# Variants of a minibinder against an Actinoplanes acetyltransferase

The target is a GNAT superfamily N-acetyltransferase from Actinoplanes.

Target sequence: MEDLIQGGYVLTADPQRVDFTRVHRWLAEESYWAVGRSHDLVARSIDGSLPYSIFAGAEQVGFARAVTDGATFAWICDVFIDGTHRGRGLGKWLIDSILADLSERGVQRFLLATRDAQEVYRRSGFAELEGAHRFMEIDRRPTGNPILGRA

Starting binder sequence: NPDSVDQPNTPEMRAYLREVLPLLREDVVAAEAAGDELWYGEAVFLLVFVESHLKNPRRISGARMRAKIARHLEERRRRQ

Computed backbone of the complex, before any changes:
Amino acid sequence: MEDLIQGGYVLTADPQRVDFTRVHRWLAEESYWAVGRSHDLVARSIDGSLPYSIFAGAEQVGFARAVTDGATFAWICDVFIDGTHRGRGLGKWLIDSILADLSERGVQRFLLATRDAQEVYRRSGFAELEGAHRFMEIDRRPTGNPILGRA
Amino acid sequence: NPDSVDQPNTPEMRAYLREVLPLLREDVVAAEAAGDELWYGEAVFLLVFVESHLKNPRRISGARMRAKIARHLEERRRRQ
């Protein structure tokens, strides 16, 4: 995917542009879902997925990643917009751009999980799962801890 | 021409990455021991990227990869 430009922002899928220190701080310190996630775990998660970044000049202001085979489905996660840049439609632009990029590659199924942002993602075309009972899991994360990466 | 050197899985690139790898591992250990969070994060991210590229090469700019490693190695020298 080539870089996209909108409203003084640049959106890029170049993994070499990721500001790792900033992204790690957002996930490990400022998110509700990844508090305490180690540097190693964040780095390996980015490496094993397709990262997408939004920049304002030289400063990274948004991040998301897609876990995908690039063919059959994608799991969109770790979506974060810097607090001082919220309210400008960057989150929707990020999600819509990921959907467009992966759809161009032939991916036709997109999943995510959100605690309380269902309406935000509904505007990008997500719906609550029909037949959720067909999804099964083995969850081996530490008990009583909703935050990944904390041991 | 930067585009003419964008060949990320050549024997030369692999040999270079193998030479750099132990230095990155050393930097991770040293940065953690020193409590230097910025240096630690940079070293960890680069280490993971290099290890992954050696295992499963990606179609990325070889010129950008070399530049990122060179910048890290230069900063490493300043810290010695």
């Amino acid at each position: 995917m080539e870089d996209l430009i909108q409203g003084g922002y640049v959106l890029t899928a170049d993994p070499q542009r990721v500001d790792f220190t900033r992204v790690h701080r957002w996930l490990a310190e400022e998110s509700y879902w990844a508090v305490g996630r180690s540097h190693d775990l964040v780095a390996r998660s980015i490496d094993g997925s397709l990262p997408y970044s939004i920049f304002a000049g030289a400063e990274q202001v948004g991040f998301a990643r897609a876990v995908t085979d690039g063919a059959t489905f994608a799991w969109i996660c770790d979506v974060f917009i810097d607090g001082t840049h919220r309210g400008r439609g960057l989150g929707k632009w990020l999600i819509d751009s990921i959907l467009a990029d992966l759809s161009e590659r032939g991916v036709q199924r997109f999943l995510l999980a959100t605690r309380d942002a269902q309406e935000v993602y509904r505007r990008s075309g997500f719906a609550e799962l029909e037949g959720a009972h067909r999804f099964m899991e083995i969850d081996r994360r530490p008990t009583g801890n909703p935050i990944l990466g904390r041991a | 021409n930067p585009d003419s050197v964008d060949q990320p899985n050549t024997p030369e690139m692999r040999a270079y990455l193998r030479e750099v790898l132990p230095l990155l591992r050393e930097d991770v250990v040293a940065a953690e021991a020193a409590g230097d969070e910025l240096w630690y994060g940079e070293a960890v991210f680069l280490l993971v990227f290099v290890e992954s590229h050696l295992k499963n090469p990606r179609r990325i700019s070889g010129a950008r990869m070399r530049a990122k490693i060179a910048r890290h190695l230069e900063e490493r020298r300043r810290r010695q």

Every structure and binding outcome here comes from computation rather than experiment.

## Trial 1: K68R

With K68R, the binder is predicted to bind more tightly than the starting design. On binder helix 3, K68 hydrogen-bonds to the backbone of target Q16. Arginine keeps that bond and also reaches the backbone of target V18, probably because its broad guanidinium group can donate in several directions. This variant becomes the incumbent, the design on which the next trial builds.

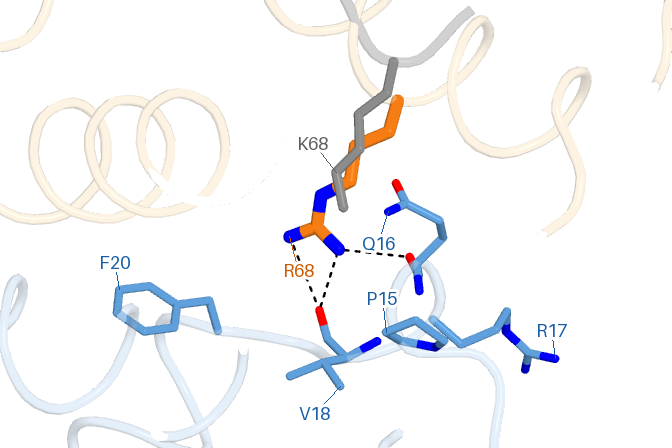
K68R beside target Q16 and V18, with the old side chain gray, the new one orange and target residues blue. Dashes in these pictures mark polar contacts in a single prediction; a bond that most other predictions lack is treated as absent in the text.

## Trial 2: V48R

For V48R, the computed verdict is a greatly impaired binder. V48, on binder helix 2, rests against target A43, R44 and D47, whereas the arginine variant cannot be placed reliably. A long, charged side chain may not fit this snug spot.

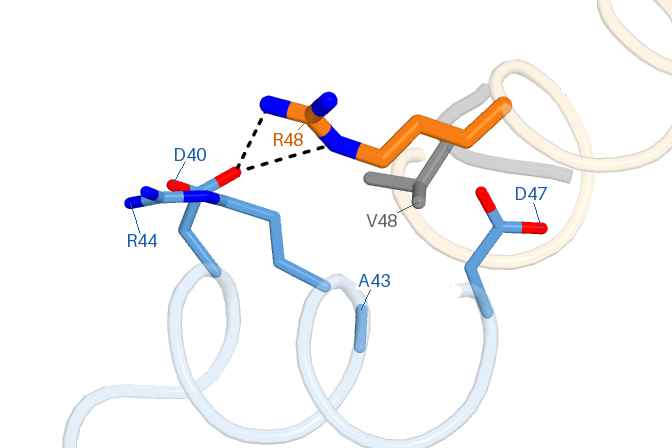
V48R with target A43, R44 and D47.

## Trial 3: V44Y+V48K

Predicted binding under V44Y+V48K is severely impaired. In the incumbent, V44 lies against target H39 and V48 against target A43, R44 and D47. The variant has no dependable docked structure. Added bulk or charge could be responsible, but the effects of the two mutations cannot be separated.

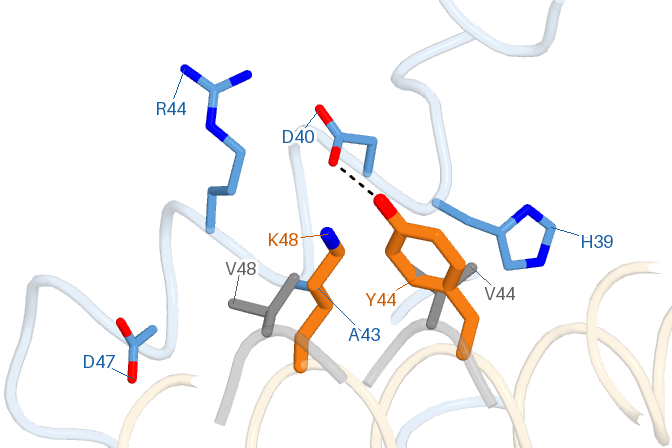
V44Y+V48K with target H39, A43, R44 and D47.

## Trial 4: R68W

With R68W in place, the binder is expected to bind far worse. Arginine bonds to the backbone of target Q16 and V18, and no trustworthy binding arrangement emerges for tryptophan. Its rigid, bulky ring is presumably a poor substitute for a flexible hydrogen-bond donor.

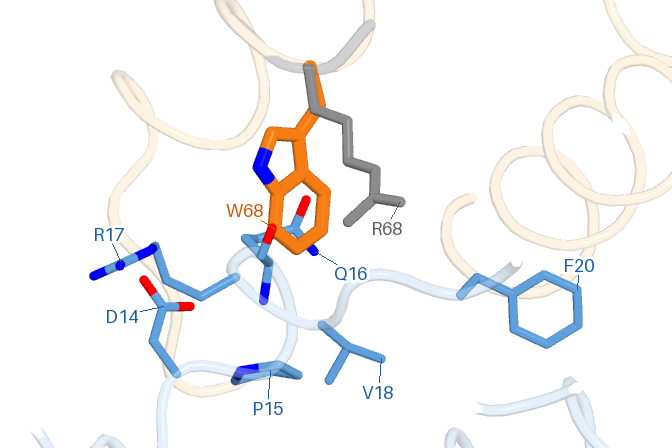
R68W laid onto the incumbent's pose, near target Q16 and V18.

## Trial 5: L38R

The L38R variant's modelled grip is tighter than the incumbent's. On binder helix 2, L38 touches target T21. Arginine preserves that packing and adds a salt bridge to target D19, which suggests that its hydrocarbon stem stands in for leucine while its tip finds an opposite charge. L38R joins K68R in the incumbent.

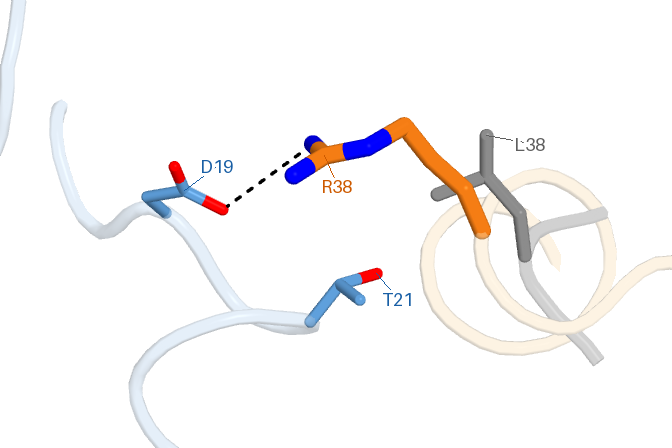
L38R beside target D19 and T21.

## Trial 6: G41D

With G41D, the binder is predicted to bind much less tightly. G41, on binder helix 2, only grazes target F20, T21 and H39. Aspartate presses against F20 and T21 and hydrogen-bonds to T21 and H39. New contacts need not help: crowding a charge into this narrow space, away from water, probably costs more than the bonds repay.

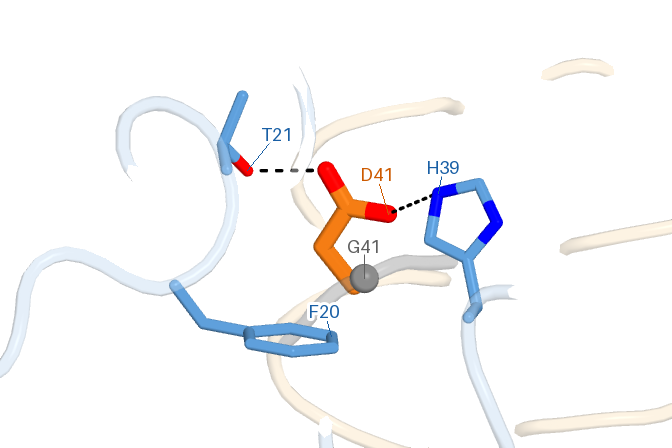
G41D among target F20, T21 and H39.

## Trial 7: V48D

The computed verdict on V48D is a much weaker binder. Aspartate retains valine's contact with target A43 and R44, but it puts a negative charge close to target D47, where repulsion is likely. Since the variants with a positive residue here also fare badly, the position seems to prefer a compact, nonpolar side chain.

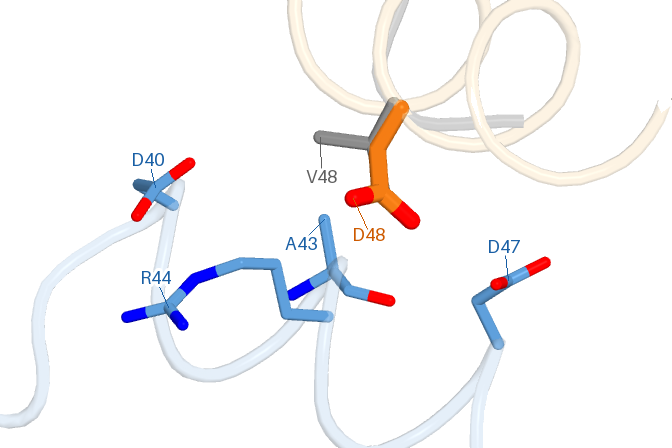
V48D beside target A43, R44 and D47.

## Trial 8: F45R

Modelled binding under F45R is sharply reduced. On binder helix 2, F45 sits against target F20. Arginine keeps that contact, hydrogen-bonds to the backbone of target P15 and forms a salt bridge with target D47. However, the binder shifts, and its R38 and Y40 lose their packing against target T21 and H39, respectively. The aromatic ring may be what seats the helix.

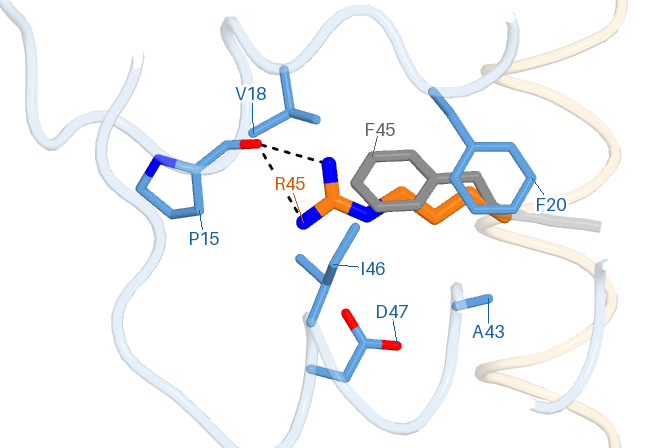
F45R with target P15, F20 and D47.

## Trial 9: L47R

With L47R in place, the binder is expected to bind better. L47, on binder helix 2, has no lasting contact with the target, while arginine reaches target D40 to form a salt bridge. That pairing apparently outweighs binder R58's loss of packing and backbone hydrogen bonding with target D47. L47R is carried forward.

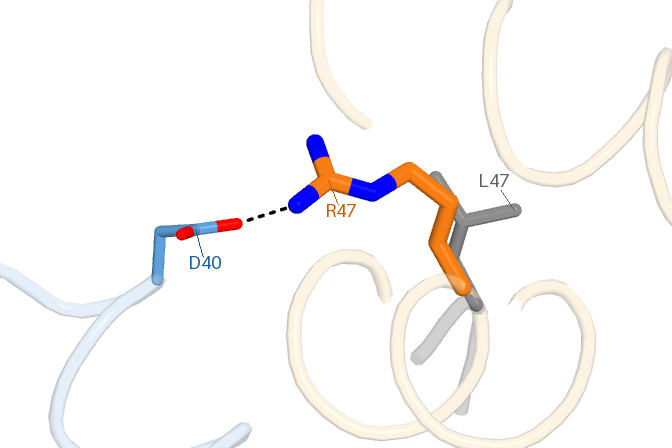
L47R beside target D40.

## Trial 10: R38E

The R38E variant's predicted grip is looser than the incumbent's. Glutamate touches target T21 but cannot keep arginine's salt bridge to target D19. Neighbouring binder E37 also loses its contacts with target T21 and R25. Together with L38R, this points to a preference for positive charge here.

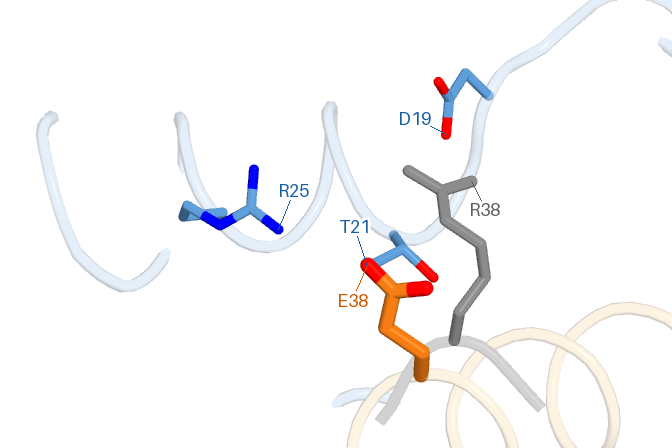
R38E with target D19, T21 and R25.

## Trial 11: S4H

With S4H, the binder is predicted to bind about as tightly. Position 4 lies in the binder's N-terminal loop, where neither serine nor histidine engages the target consistently. The incumbent keeps S4.

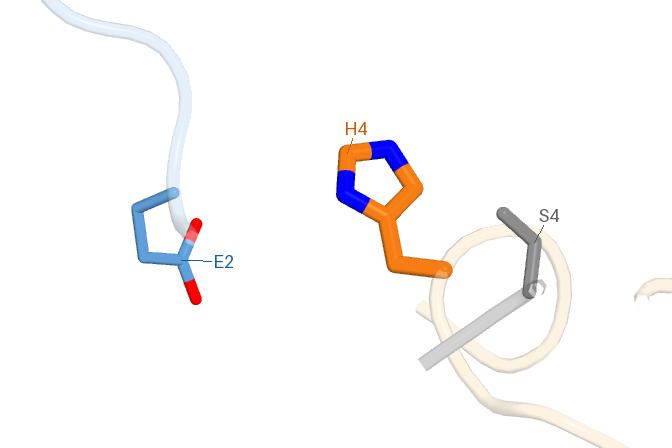
S4H near target E2, with the old binder laid onto the new pose.

## Trial 12: R68M

For R68M, the computed verdict is an impaired binder. Methionine leans on target Q16 but cannot donate arginine's hydrogen bonds to the backbone of Q16 and V18. Binder F45 gains contact with target V18, apparently without making up the difference. Length and flexibility alone seem insufficient at position 68.

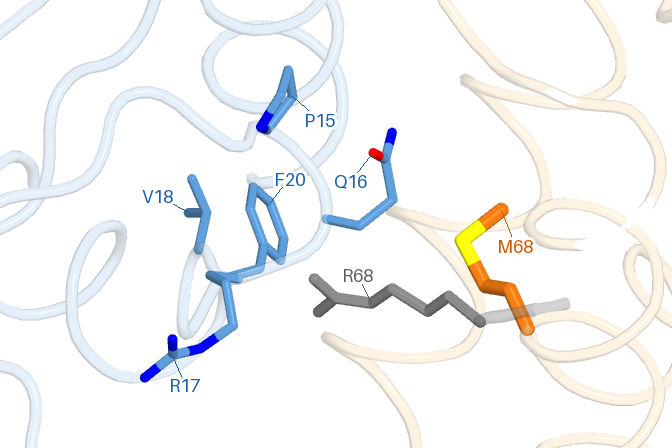
R68M beside target Q16 and V18.

## Trial 13: R68N

Predicted binding under R68N is weakened. Asparagine only brushes target Q16, and the backbone bonds disappear, as does the salt bridge from binder E37 to target R25. The amide can donate hydrogen bonds, but this side chain is probably too short to deliver them.

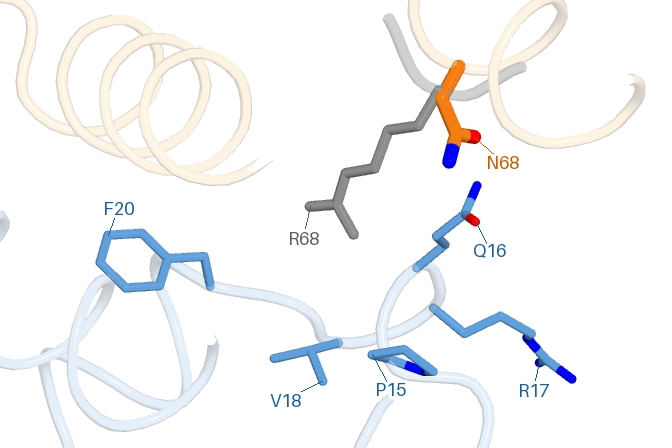
R68N beside target Q16 and V18.

## Trial 14: R68H

With R68H in place, the binder is expected to bind worse. Histidine hydrogen-bonds to target Q16, yet does not reproduce arginine's hold on the backbone of Q16 and V18. The placement of a bond seems to matter as well as its presence, and R68 stays.

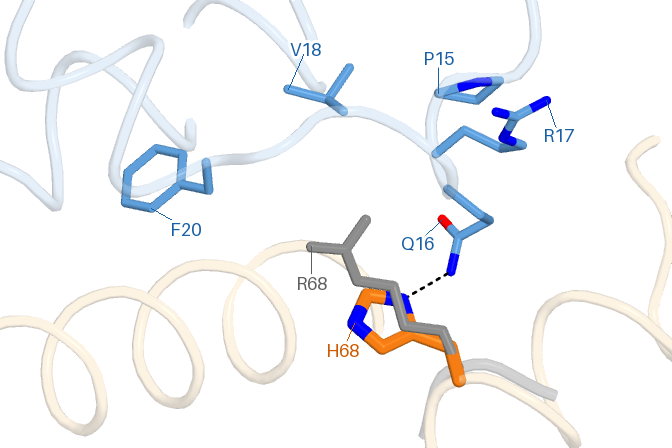
R68H beside target Q16 and V18.

## Trial 15: R59K

The R59K variant's modelled grip is essentially no tighter or looser than before. In this comparison, neither side chain in this binder loop holds a steady contact with the target, and the charge is unchanged. Binder F49 picks up contact with target Q16 to no evident benefit, so R59 remains.

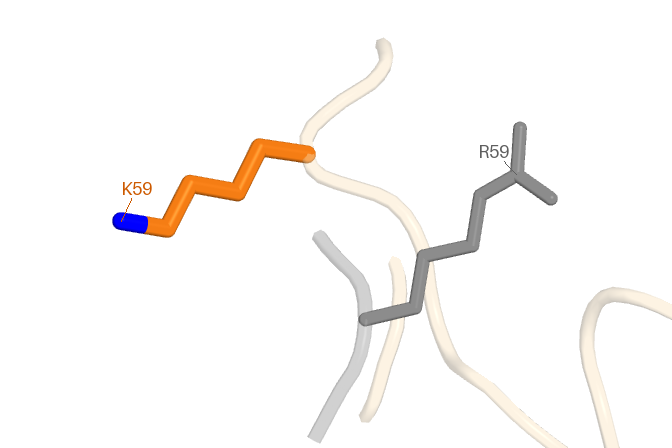
R59K, with the old binder laid onto the new pose and no target residue close enough to draw.

## Trial 16: S4K

With S4K, predicted binding is about as tight as the incumbent's. Like serine and histidine, lysine finds no regular partner on the target from this loop position. The mutation is not kept.

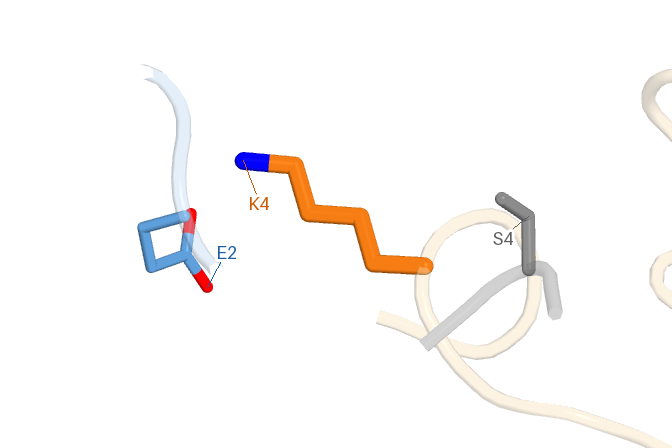
S4K near target E2, with the old binder laid onto the new pose.

## Trial 17: N1G

The computed verdict on N1G is a roughly equivalent binder. The binder's first residue touches target E2 as asparagine and loses that contact as glycine, so the contact probably contributes little. The incumbent is unchanged.

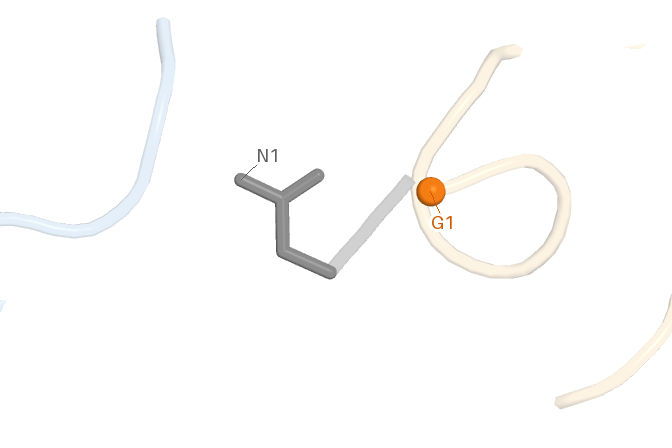
N1G, with the old binder laid onto the new pose and no target residue near enough to show.

## Trial 18: R64H+M65L

Predicted binding under R64H+M65L is improved. On binder helix 3, R64 and M65 both rest against target Q16. Their replacements do too, and H64 adds packing and a hydrogen bond with target D14. Binder F49 also gains contact with target P15, I46 and D47, suggesting a closer fit overall. Neither mutation is tested alone, so the credit belongs to the pair, and both are kept.

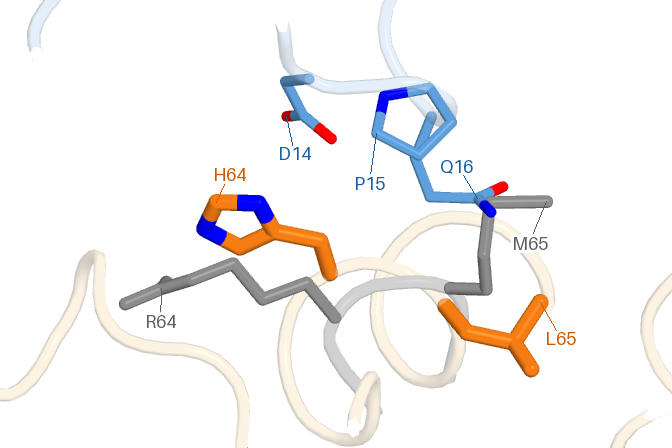
R64H+M65L beside target D14, P15 and Q16.

## Trial 19: V44I+R68Q

With V44I+R68Q in place, the binder is expected to bind far worse. Isoleucine retains valine's contact with target H39. Glutamine hydrogen-bonds to target Q16 but gives up arginine's bonds to the backbone of Q16 and V18. Binder F49, H64 and L65 also lose packing against target I46, D14 and Q16, respectively. Losing R68 is a plausible cause given the earlier trials, though V44I may contribute.

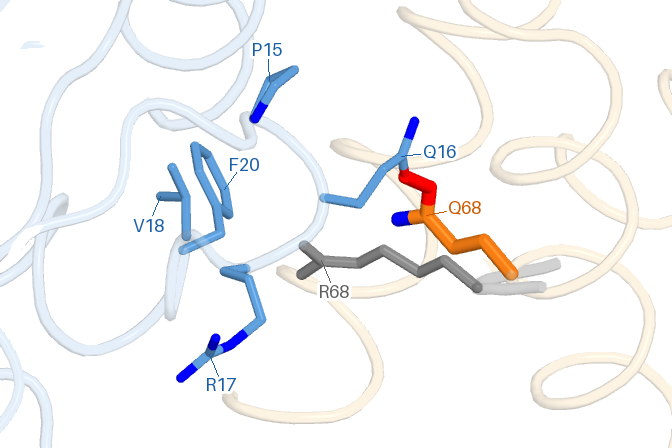
The R68Q mutation of this pair, beside target Q16 and V18.

## The best design and what the target favors

The best design is the incumbent from trial 18, which carries L38R+L47R+R64H+M65L+R68 in place of K68. It is predicted to bind far better than the start, and its interface is modelled with confidence.

Final binder sequence: NPDSVDQPNTPEMRAYLREVLPLLREDVVAAEAAGDERWYGEAVFLRVFVESHLKNPRRISGAHLRARIARHLEERRRRQ

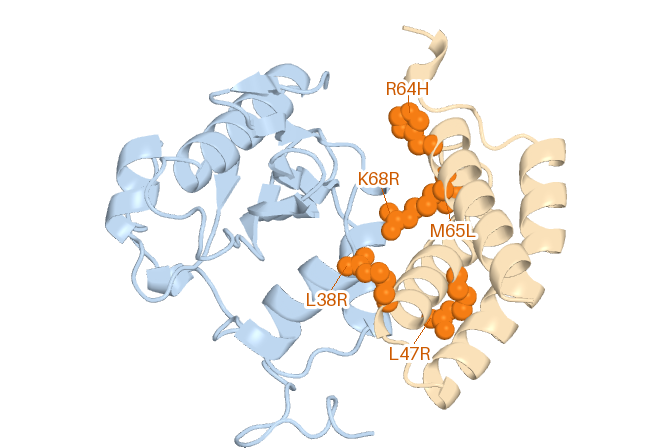
The final complex, with the target pale blue, the binder pale orange and side chains that differ from the start as orange spheres.

The predictions favor a largely nonpolar centre on binder helix 2. Y40 and V44 cover target H39, the ring of F45 meets target F20 and I46, and F49 lies against target P15, I46 and D47. Compact V48 fits against target A43, R44 and D47, while glycine at binder position 41 appears to leave needed room.

Around that centre, they favor charges that complement the target: binder R38 with target D19, binder R47 with target D40, and binder E37 with target R25. In the final model, binder S52 and R59 also bond to target D47, although lysine served about equally at position 59 in an earlier incumbent. On helix 3, the preferred residues are H64 and L65 together, against target D14 and Q16, and arginine at 68, a long donor that reaches the backbone of target Q16 and V18.

The predictions argue against putting charge at binder positions 41, 45 or 48, reversing the charge at 38, or replacing R68. The mutations tried at N-terminal positions 1 and 4 make little predicted difference.